# Nanobody variants against a PqqD family protein

Target, a PqqD family protein from a Gemmatimonadales bacterium: MSIRYRRNPDIEGSPMLEEMILLNPSSKQFCVLNETSSVLWDRLANPCTVDELADELCKSFEGADLATAKQDVERVLDEFQRLELVAEAP

Starting nanobody, numbered sequentially like the target: QVQLQESGGGLVQAGGSLRLSCAGSGRGVSFFVMAWFRQAPGKEREFVSSIKMATGYTVYRDSVKGRFTIARDNAANAVYLQMNSLKPEDTAVYYCAAVLTYNSESYWGQGTQVTVSS

Here is the predicted structure of the unmutated complex.
């Protein structure tokens, strides 16, 4: 079974060009997402798997290799989990 | 060790102005983005404004656009918030915050109280 990830629903976001500012009101932390992480954040508005997120990167960035995109997604998801921005969905 | 110190809060009448300052300390630290947040009693902390320290690119909460101006001083590793046309709804503790890079945790000051009387 593929693990699905979803946003922490309490996160507030503000656009900053092709980037995002996110605030977690519970932890009182904010972060800034680069363009790649912002694309993944936008897709996570609905729960999705690593494969679906990698597909999203390949659609968003011309020339992206799927295997490399999956590695990037896994790295970003680890960062998002550490920042309490996402969690594994039930 | 990174620390942020806010100053400039106080009591002001509606329509008045205040200027908040935030200075960062820490040897060799260059902030990527500095920002202001605020929290009113009984409400969640909310974004007010941010600035990219290298470029000067700014973002504002819609409700403060045209009234508040964020500015940077890279030499002082500092950020300022000029607050004009203050309203009672702007009453809150104002927090300075910063990040060193993308996808990273933030640093916060202790906050400075702003009270706008009607």
């Amino acid at each position: 079974m593929s693990i699905r990830y979803r946003r922490n629903p309490d996160i507030e976001g503000s656009p900053m060009l092709e980037e995002m500012i996110l605030l977690n009101p519970s932890s009182k932390q904010f972060c800034v997402l680069n363009e790649t992480s912002s694309v993944l954040w936008d897709r996570l508005a609905n729960p999705c798997t690593v494969d679906e997120l990698a597909d999203e990167l390949c659609k968003s960035f011309e020339g992206a290799d799927l295997a490399t995109a999956k590695q990037d997604v896994e790295r970003v998801l680890d960062e998002f989990q550490r920042l309490e921005l996402v969690a594994e969905a039930p | 060790q990174v620390q942020l110190q806010e100053s400039g809060g106080g009591l002001v009448q509606a329509g008045g102005s205040l200027r908040l300052s935030c200075a960062g300390s820490g040897r060799g630290v260059s902030f990527f983005v500095m920002a202001w947040f605020r929290q009113a009693p009984g409400k969640e902390r909310e974004f007010v404004s941010s600035i990219k320290m290298a470029t000067g690119y700014t973002v504002y909460r819609d409700s403060v656009k045209g009234r508040f101006t964020i500015a940077r001083d890279n030499a002082a590793n500092a950020v300022y918030l000029q607050m004009n046309s203050l309203k009672p709804e702007d009453t809150a503790v104002y927090y300075c915050a910063a990040v060193l890079t993308y996808n990273s945790e933030s640093y916060w000051g202790q906050g400075t109280q702003v009270t706008v009387s009607s």

Every structure and effect reported here is a computed prediction, not a measurement.

Trial 1. The binder with V33Y, V59M and V99W is predicted to be a far weaker hit than the starting design. The original valines, in CDR1, CDR2 and CDR3, rest against target Val32, Met16 and Phe30, respectively. Larger side chains may crowd these sites, but the variant cannot be placed reliably, and no single change can be blamed.

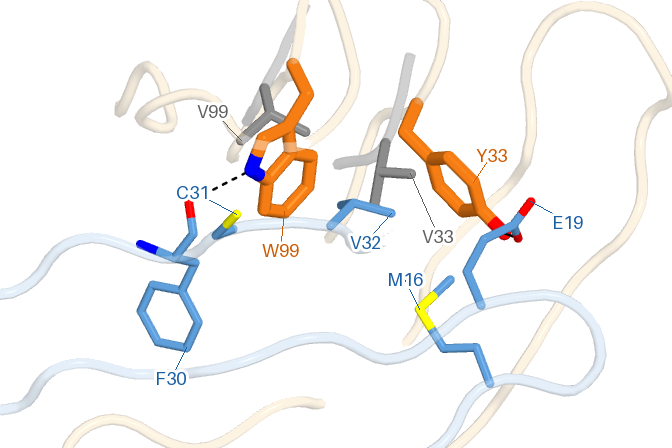
V33Y and V99W near target Met16, Glu19, Phe30 and Val32, with old side chains gray, new ones orange and target residues blue. Throughout, dashed lines are the polar contacts of just the one model drawn; the description keeps to bonds found in a majority of the models.

Trial 2. Together, Y102F, S104P and S106T in CDR3 strongly disfavor predicted binding. Binder Tyr102 hydrogen-bonds to target Glu19, and Ser106 to Gln29 and the Phe30 backbone, while Ser104 makes little contact. Phenylalanine lacks the hydroxyl, proline restricts the backbone and threonine adds a branch. Any could matter, since the variant's position on the target is uncertain.

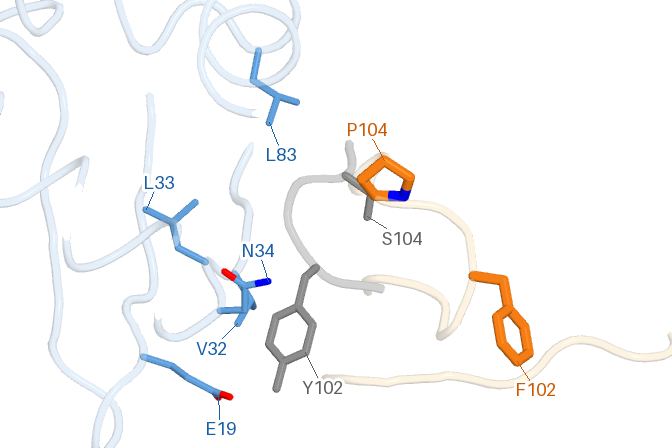
Y102F and S104P, laid onto the earlier design's pose, near target Glu19, Val32, Asn34 and Leu83.

Trial 3. Against the starting design, still the best so far, Y102L is computed to be negative for binding. Binder Tyr102 bonds to target Glu19 and lies against Val32, Leu33 and Asn34. Leucine keeps only Val32 and Asn34, suggesting that the ring's reach and hydroxyl are useful here.

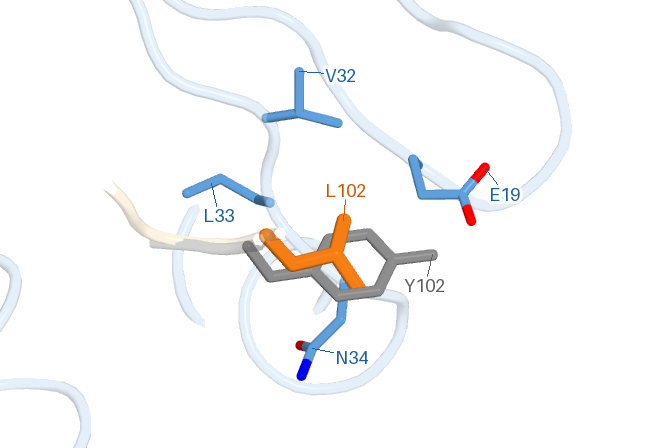
Y102L with target Glu19, Val32, Leu33 and Asn34.

Trial 4. F32Y in CDR1 improves predicted binding and is carried forward. Like phenylalanine, binder Tyr32 contacts target Val32, but it adds a hydrogen bond to Glu19. Binder Val99 also reaches Val32, while Tyr102 loses both Glu19 and Val32. Glu19 thus exchanges one tyrosine partner for another, which only partly explains the gain.

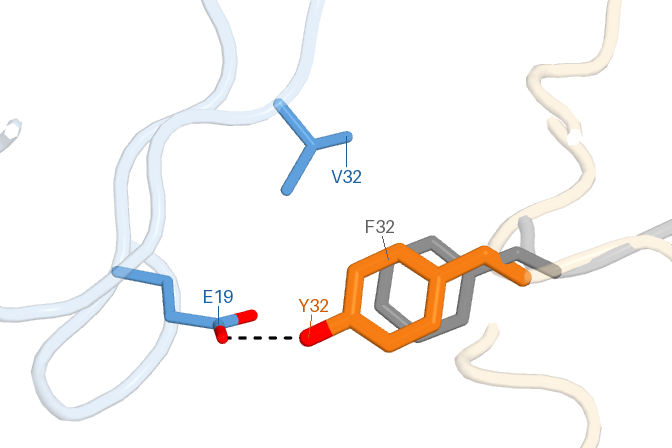
F32Y with target Glu19 and Val32.

Trial 5. Y102F, N103R and S104A yield a looser predicted binder than the best design so far. Binder Asn103 hydrogen-bonds to target Ser37 and Glu79. Arginine keeps the Ser37 bond, forms a salt bridge with Glu79 and reaches Leu33 and Phe80, but also approaches the positive Arg75. Repulsion may offset the added contacts, although the other two changes, which leave their contacts unaltered, could contribute.

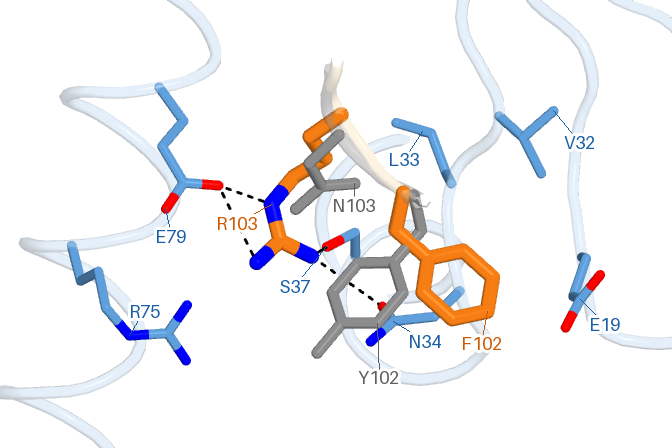
N103R and Y102F with target Glu19, Asn34, Ser37, Arg75 and Glu79.

Trial 6. The binder with S50D, V99D and Y102A is a far weaker predicted hit than the best design so far. Replacing the lightly contacting Ser50 in CDR2 puts a negative charge near target Glu19. Binder Asp99 loses Val32 and holds a carboxylate against the nonpolar Phe30, while Ala102 only grazes Asn34, which tyrosine contacted. Each is a plausible cost.

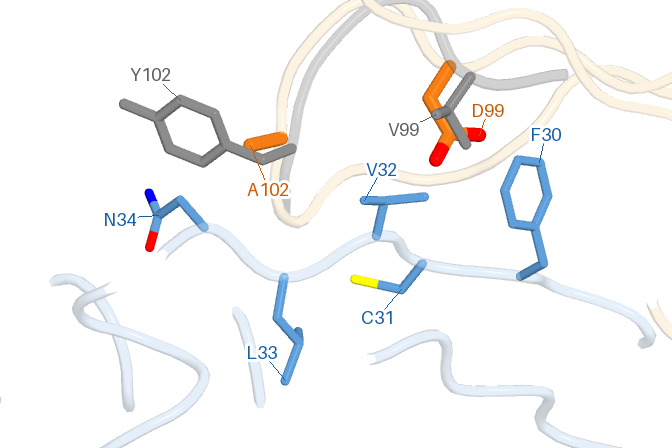
V99D and Y102A with target Phe30, Val32 and Asn34.

Trial 7. S106Q in CDR3 strongly disfavors predicted binding. Binder Ser106 hydrogen-bonds to target Gln29 and the Phe30 backbone. Glutamine touches both residues but makes none of these bonds, and binder Trp108 loses Gln29. The longer side chain probably does not fit so close to this strand.

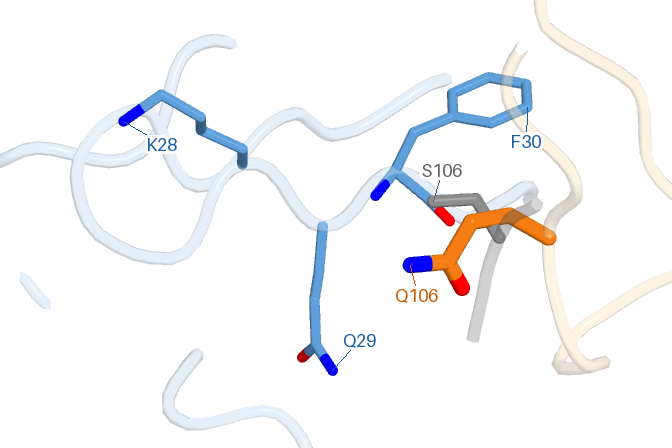
S106Q with target Lys28, Gln29 and Phe30.

Trial 8. Against the best design so far, L100K, N103L and E105D are computed to be positive for binding, and all three are kept. Binder Leu103 gives up asparagine's bonds to target Ser37 and Glu79 but retains the backbone bond to Val32. It nestles against Leu33, Glu79, Phe80 and Leu83, and its backbone bonds to Arg82. Binder Asp105 forms a salt bridge with Arg82, which glutamate only brushed, and Tyr102 regains Glu19 and Val32. Position 100 has no stable contact either way. Nonpolar packing and charge pairing probably help, though their contributions are not separated.

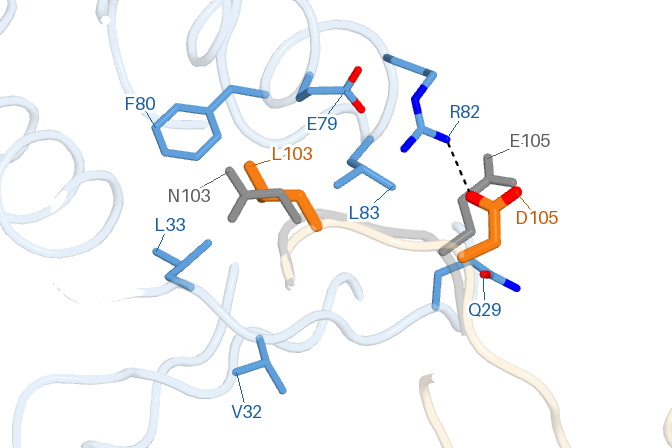
N103L and E105D with target Leu33, Glu79, Phe80, Arg82 and Leu83.

Trial 9. K52L in CDR2 impairs predicted binding. Leucine preserves the contact with target Met16 but cannot replace lysine's salt bridge with Glu19. The positive charge appears to be the valuable feature.

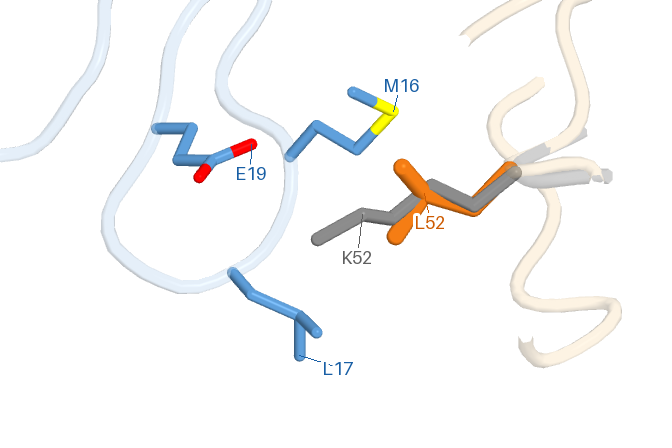
K52L with target Met16, Leu17 and Glu19.

Trial 10. Y57I in CDR2 yields a looser predicted binder. Tyrosine spans target Met16 and the loop residue Leu17, whereas isoleucine reaches only Leu17. Binder Glu44 also loses target Pro25. A broad ring probably covers the two nonpolar side chains better.

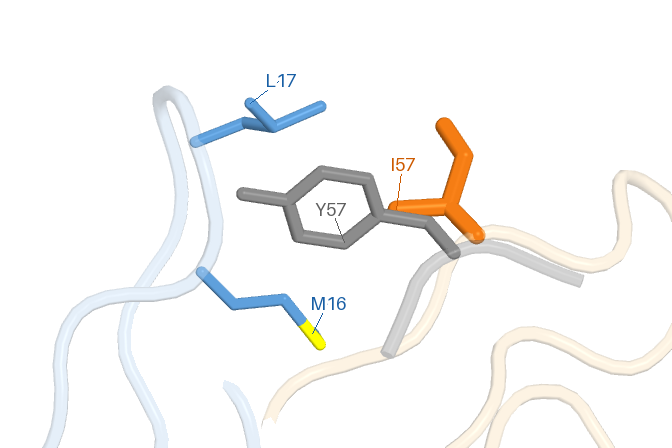
Y57I with target Met16 and Leu17.

Trial 11. The binder with Y32F is a stronger predicted hit than the best design so far and replaces it. The reversion keeps the contact with target Val32 and removes a hydrogen bond to Glu19, so contacts alone do not explain the gain. Tyrosine helped when binder Tyr102 lost Glu19; with Tyr102 bonded there again, a second hydroxyl may be redundant.

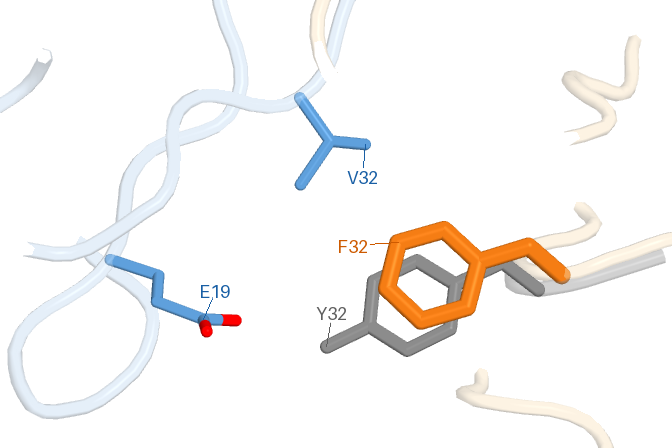
Y32F with target Glu19 and Val32.

Trial 12. Together, F32Y, V59I and A98F disfavor predicted binding. Binder Tyr32 restores its bond to target Glu19, and Ile59 adds Ser14 to valine's Met16 contact. Phe98, like alanine, only skims Phe30, while Tyr102 loses Leu33. Trial 11 suggests that Tyr32 accounts for at least part of the decline.

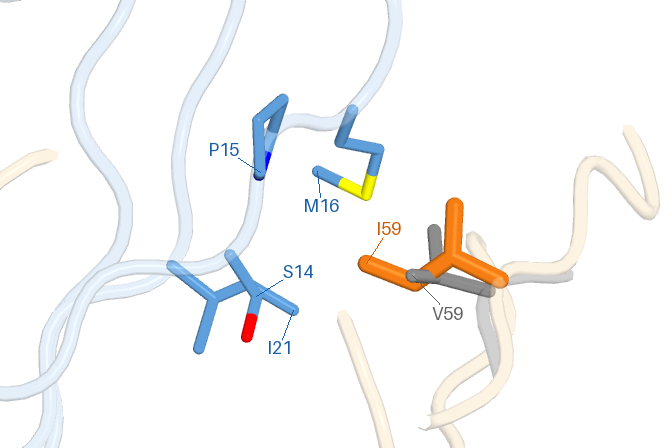
V59I with target Ser14, Pro15, Met16 and Ile21.

Trial 13. Against the best design so far, S106T is computed to be strongly negative for binding. Threonine keeps serine's bond to the target Phe30 backbone but loses those to Gln29. Binder Trp108 also loses Gln29, and the framework contacts of Phe47 with Ser14 and Arg61 with Glu12 disappear. Even one extra methyl group seems to shift the binder, and it may have contributed in trial 2.

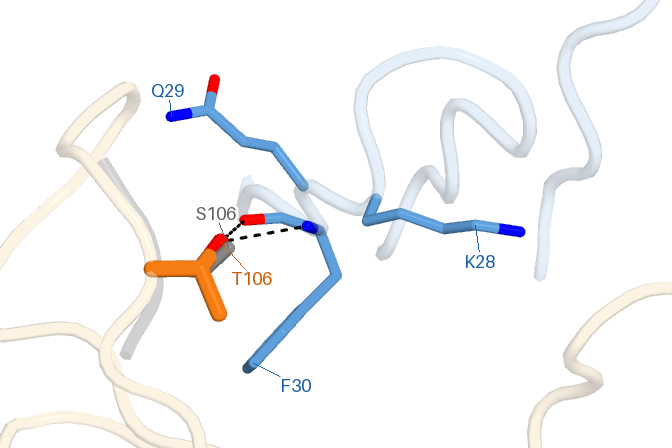
S106T with target Lys28, Gln29 and Phe30.

Trial 14. A98Y, S104I and D105S in CDR3 greatly impair predicted binding. Despite their bulk, binder Tyr98 and Ile104 remain at the fringe of the contact. Ser105 loses aspartate's salt bridge with target Arg82, and Leu103 trades Glu79 for Ser37. The missing charge pair is a likely cost, but strain from the larger residues cannot be excluded.

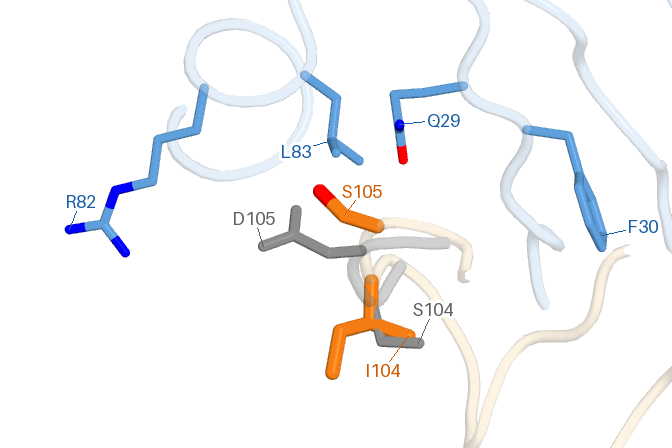
D105S and S104I with target Gln29, Phe30, Arg82 and Leu83.

Trial 15. A35L in CDR1 yields a much looser predicted binder. Alanine scarcely meets target Phe30, while leucine presses against both Phe30 and Ile21. Binder Trp108 loses Gln29, and Arg61 loses Glu12. The added bulk probably wedges the surfaces apart.

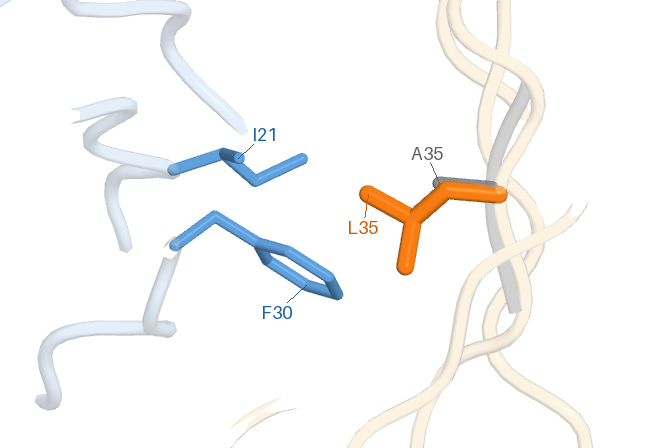
A35L with target Ile21 and Phe30.

Trial 16. The binder with S50V is predicted to be comparable to the best design so far, and the change is not kept. Valine turns serine's slight contact with target Ile21 into closer packing, while binder Arg61 loses its salt bridge with Glu12. These effects may cancel, or both may be minor.

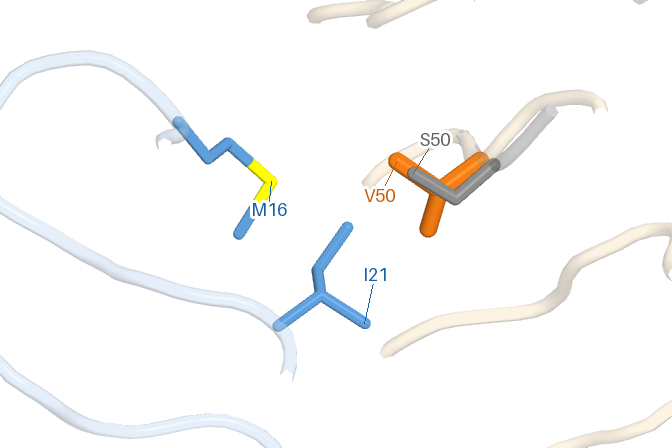
S50V with target Met16 and Ile21.

Trial 17. A97V in CDR3 strongly disfavors predicted binding. Both residues contact target Phe30, and binder Val33 and Ala35 now meet it too. However, Phe47 loses Ser14, Arg61 loses Glu12 and Trp108 loses Gln29. The same pattern accompanies S106T, suggesting that extra bulk beside Phe30 displaces the binder.

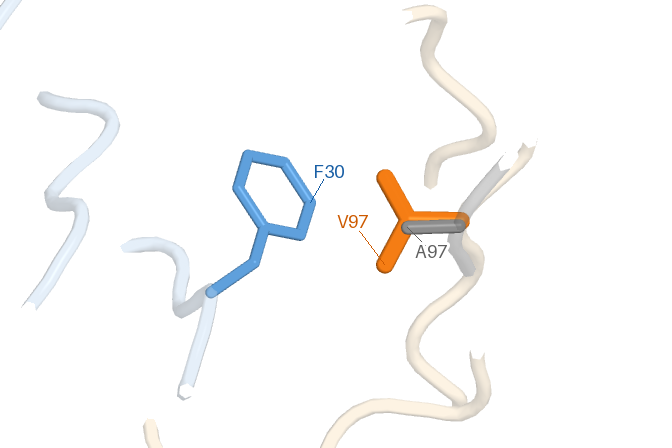
A97V with target Phe30.

The best design overall comes from trial 11 and differs from the start by L100K, N103L and E105D. Its predicted binding is far better than the starting design's, and its interface is modelled with confidence.

Final design: QVQLQESGGGLVQAGGSLRLSCAGSGRGVSFFVMAWFRQAPGKEREFVSSIKMATGYTVYRDSVKGRFTIARDNAANAVYLQMNSLKPEDTAVYYCAAVKTYLSDSYWGQGTQVTVSS

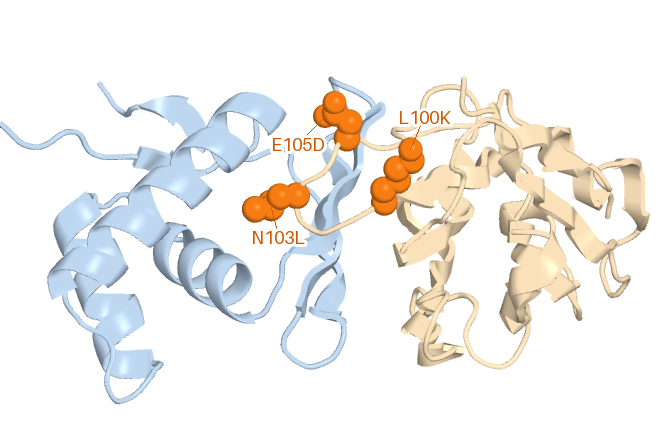
The final complex, with the target pale blue, the binder pale orange and side chains that differ from the start as orange spheres.

The predictions favor a close fit along the target strand from Lys28 to Leu33. Binder Phe37, Val99 and Trp108 pack on target Phe30, and the neighboring binder positions do best small: alanine at 35 and 97, and a hydrogen-bonding serine at 106. Enlarging any of these three is the clearest thing to avoid, even when it adds contacts.

On the target's helical side, the favored combination is a nonpolar Leu103 against Leu33, Phe80 and Leu83, with an acidic Asp105 facing Arg82. Target Glu19 is best served by the positive Lys52 and the hydroxyl of Tyr102, with phenylalanine at binder position 32 in this setting. Target Met16 and Leu17 favor an aromatic Tyr57. Negative charge near Glu19 or Phe30, and positive charge near Arg75, also look unfavorable, though these appear only among combined changes.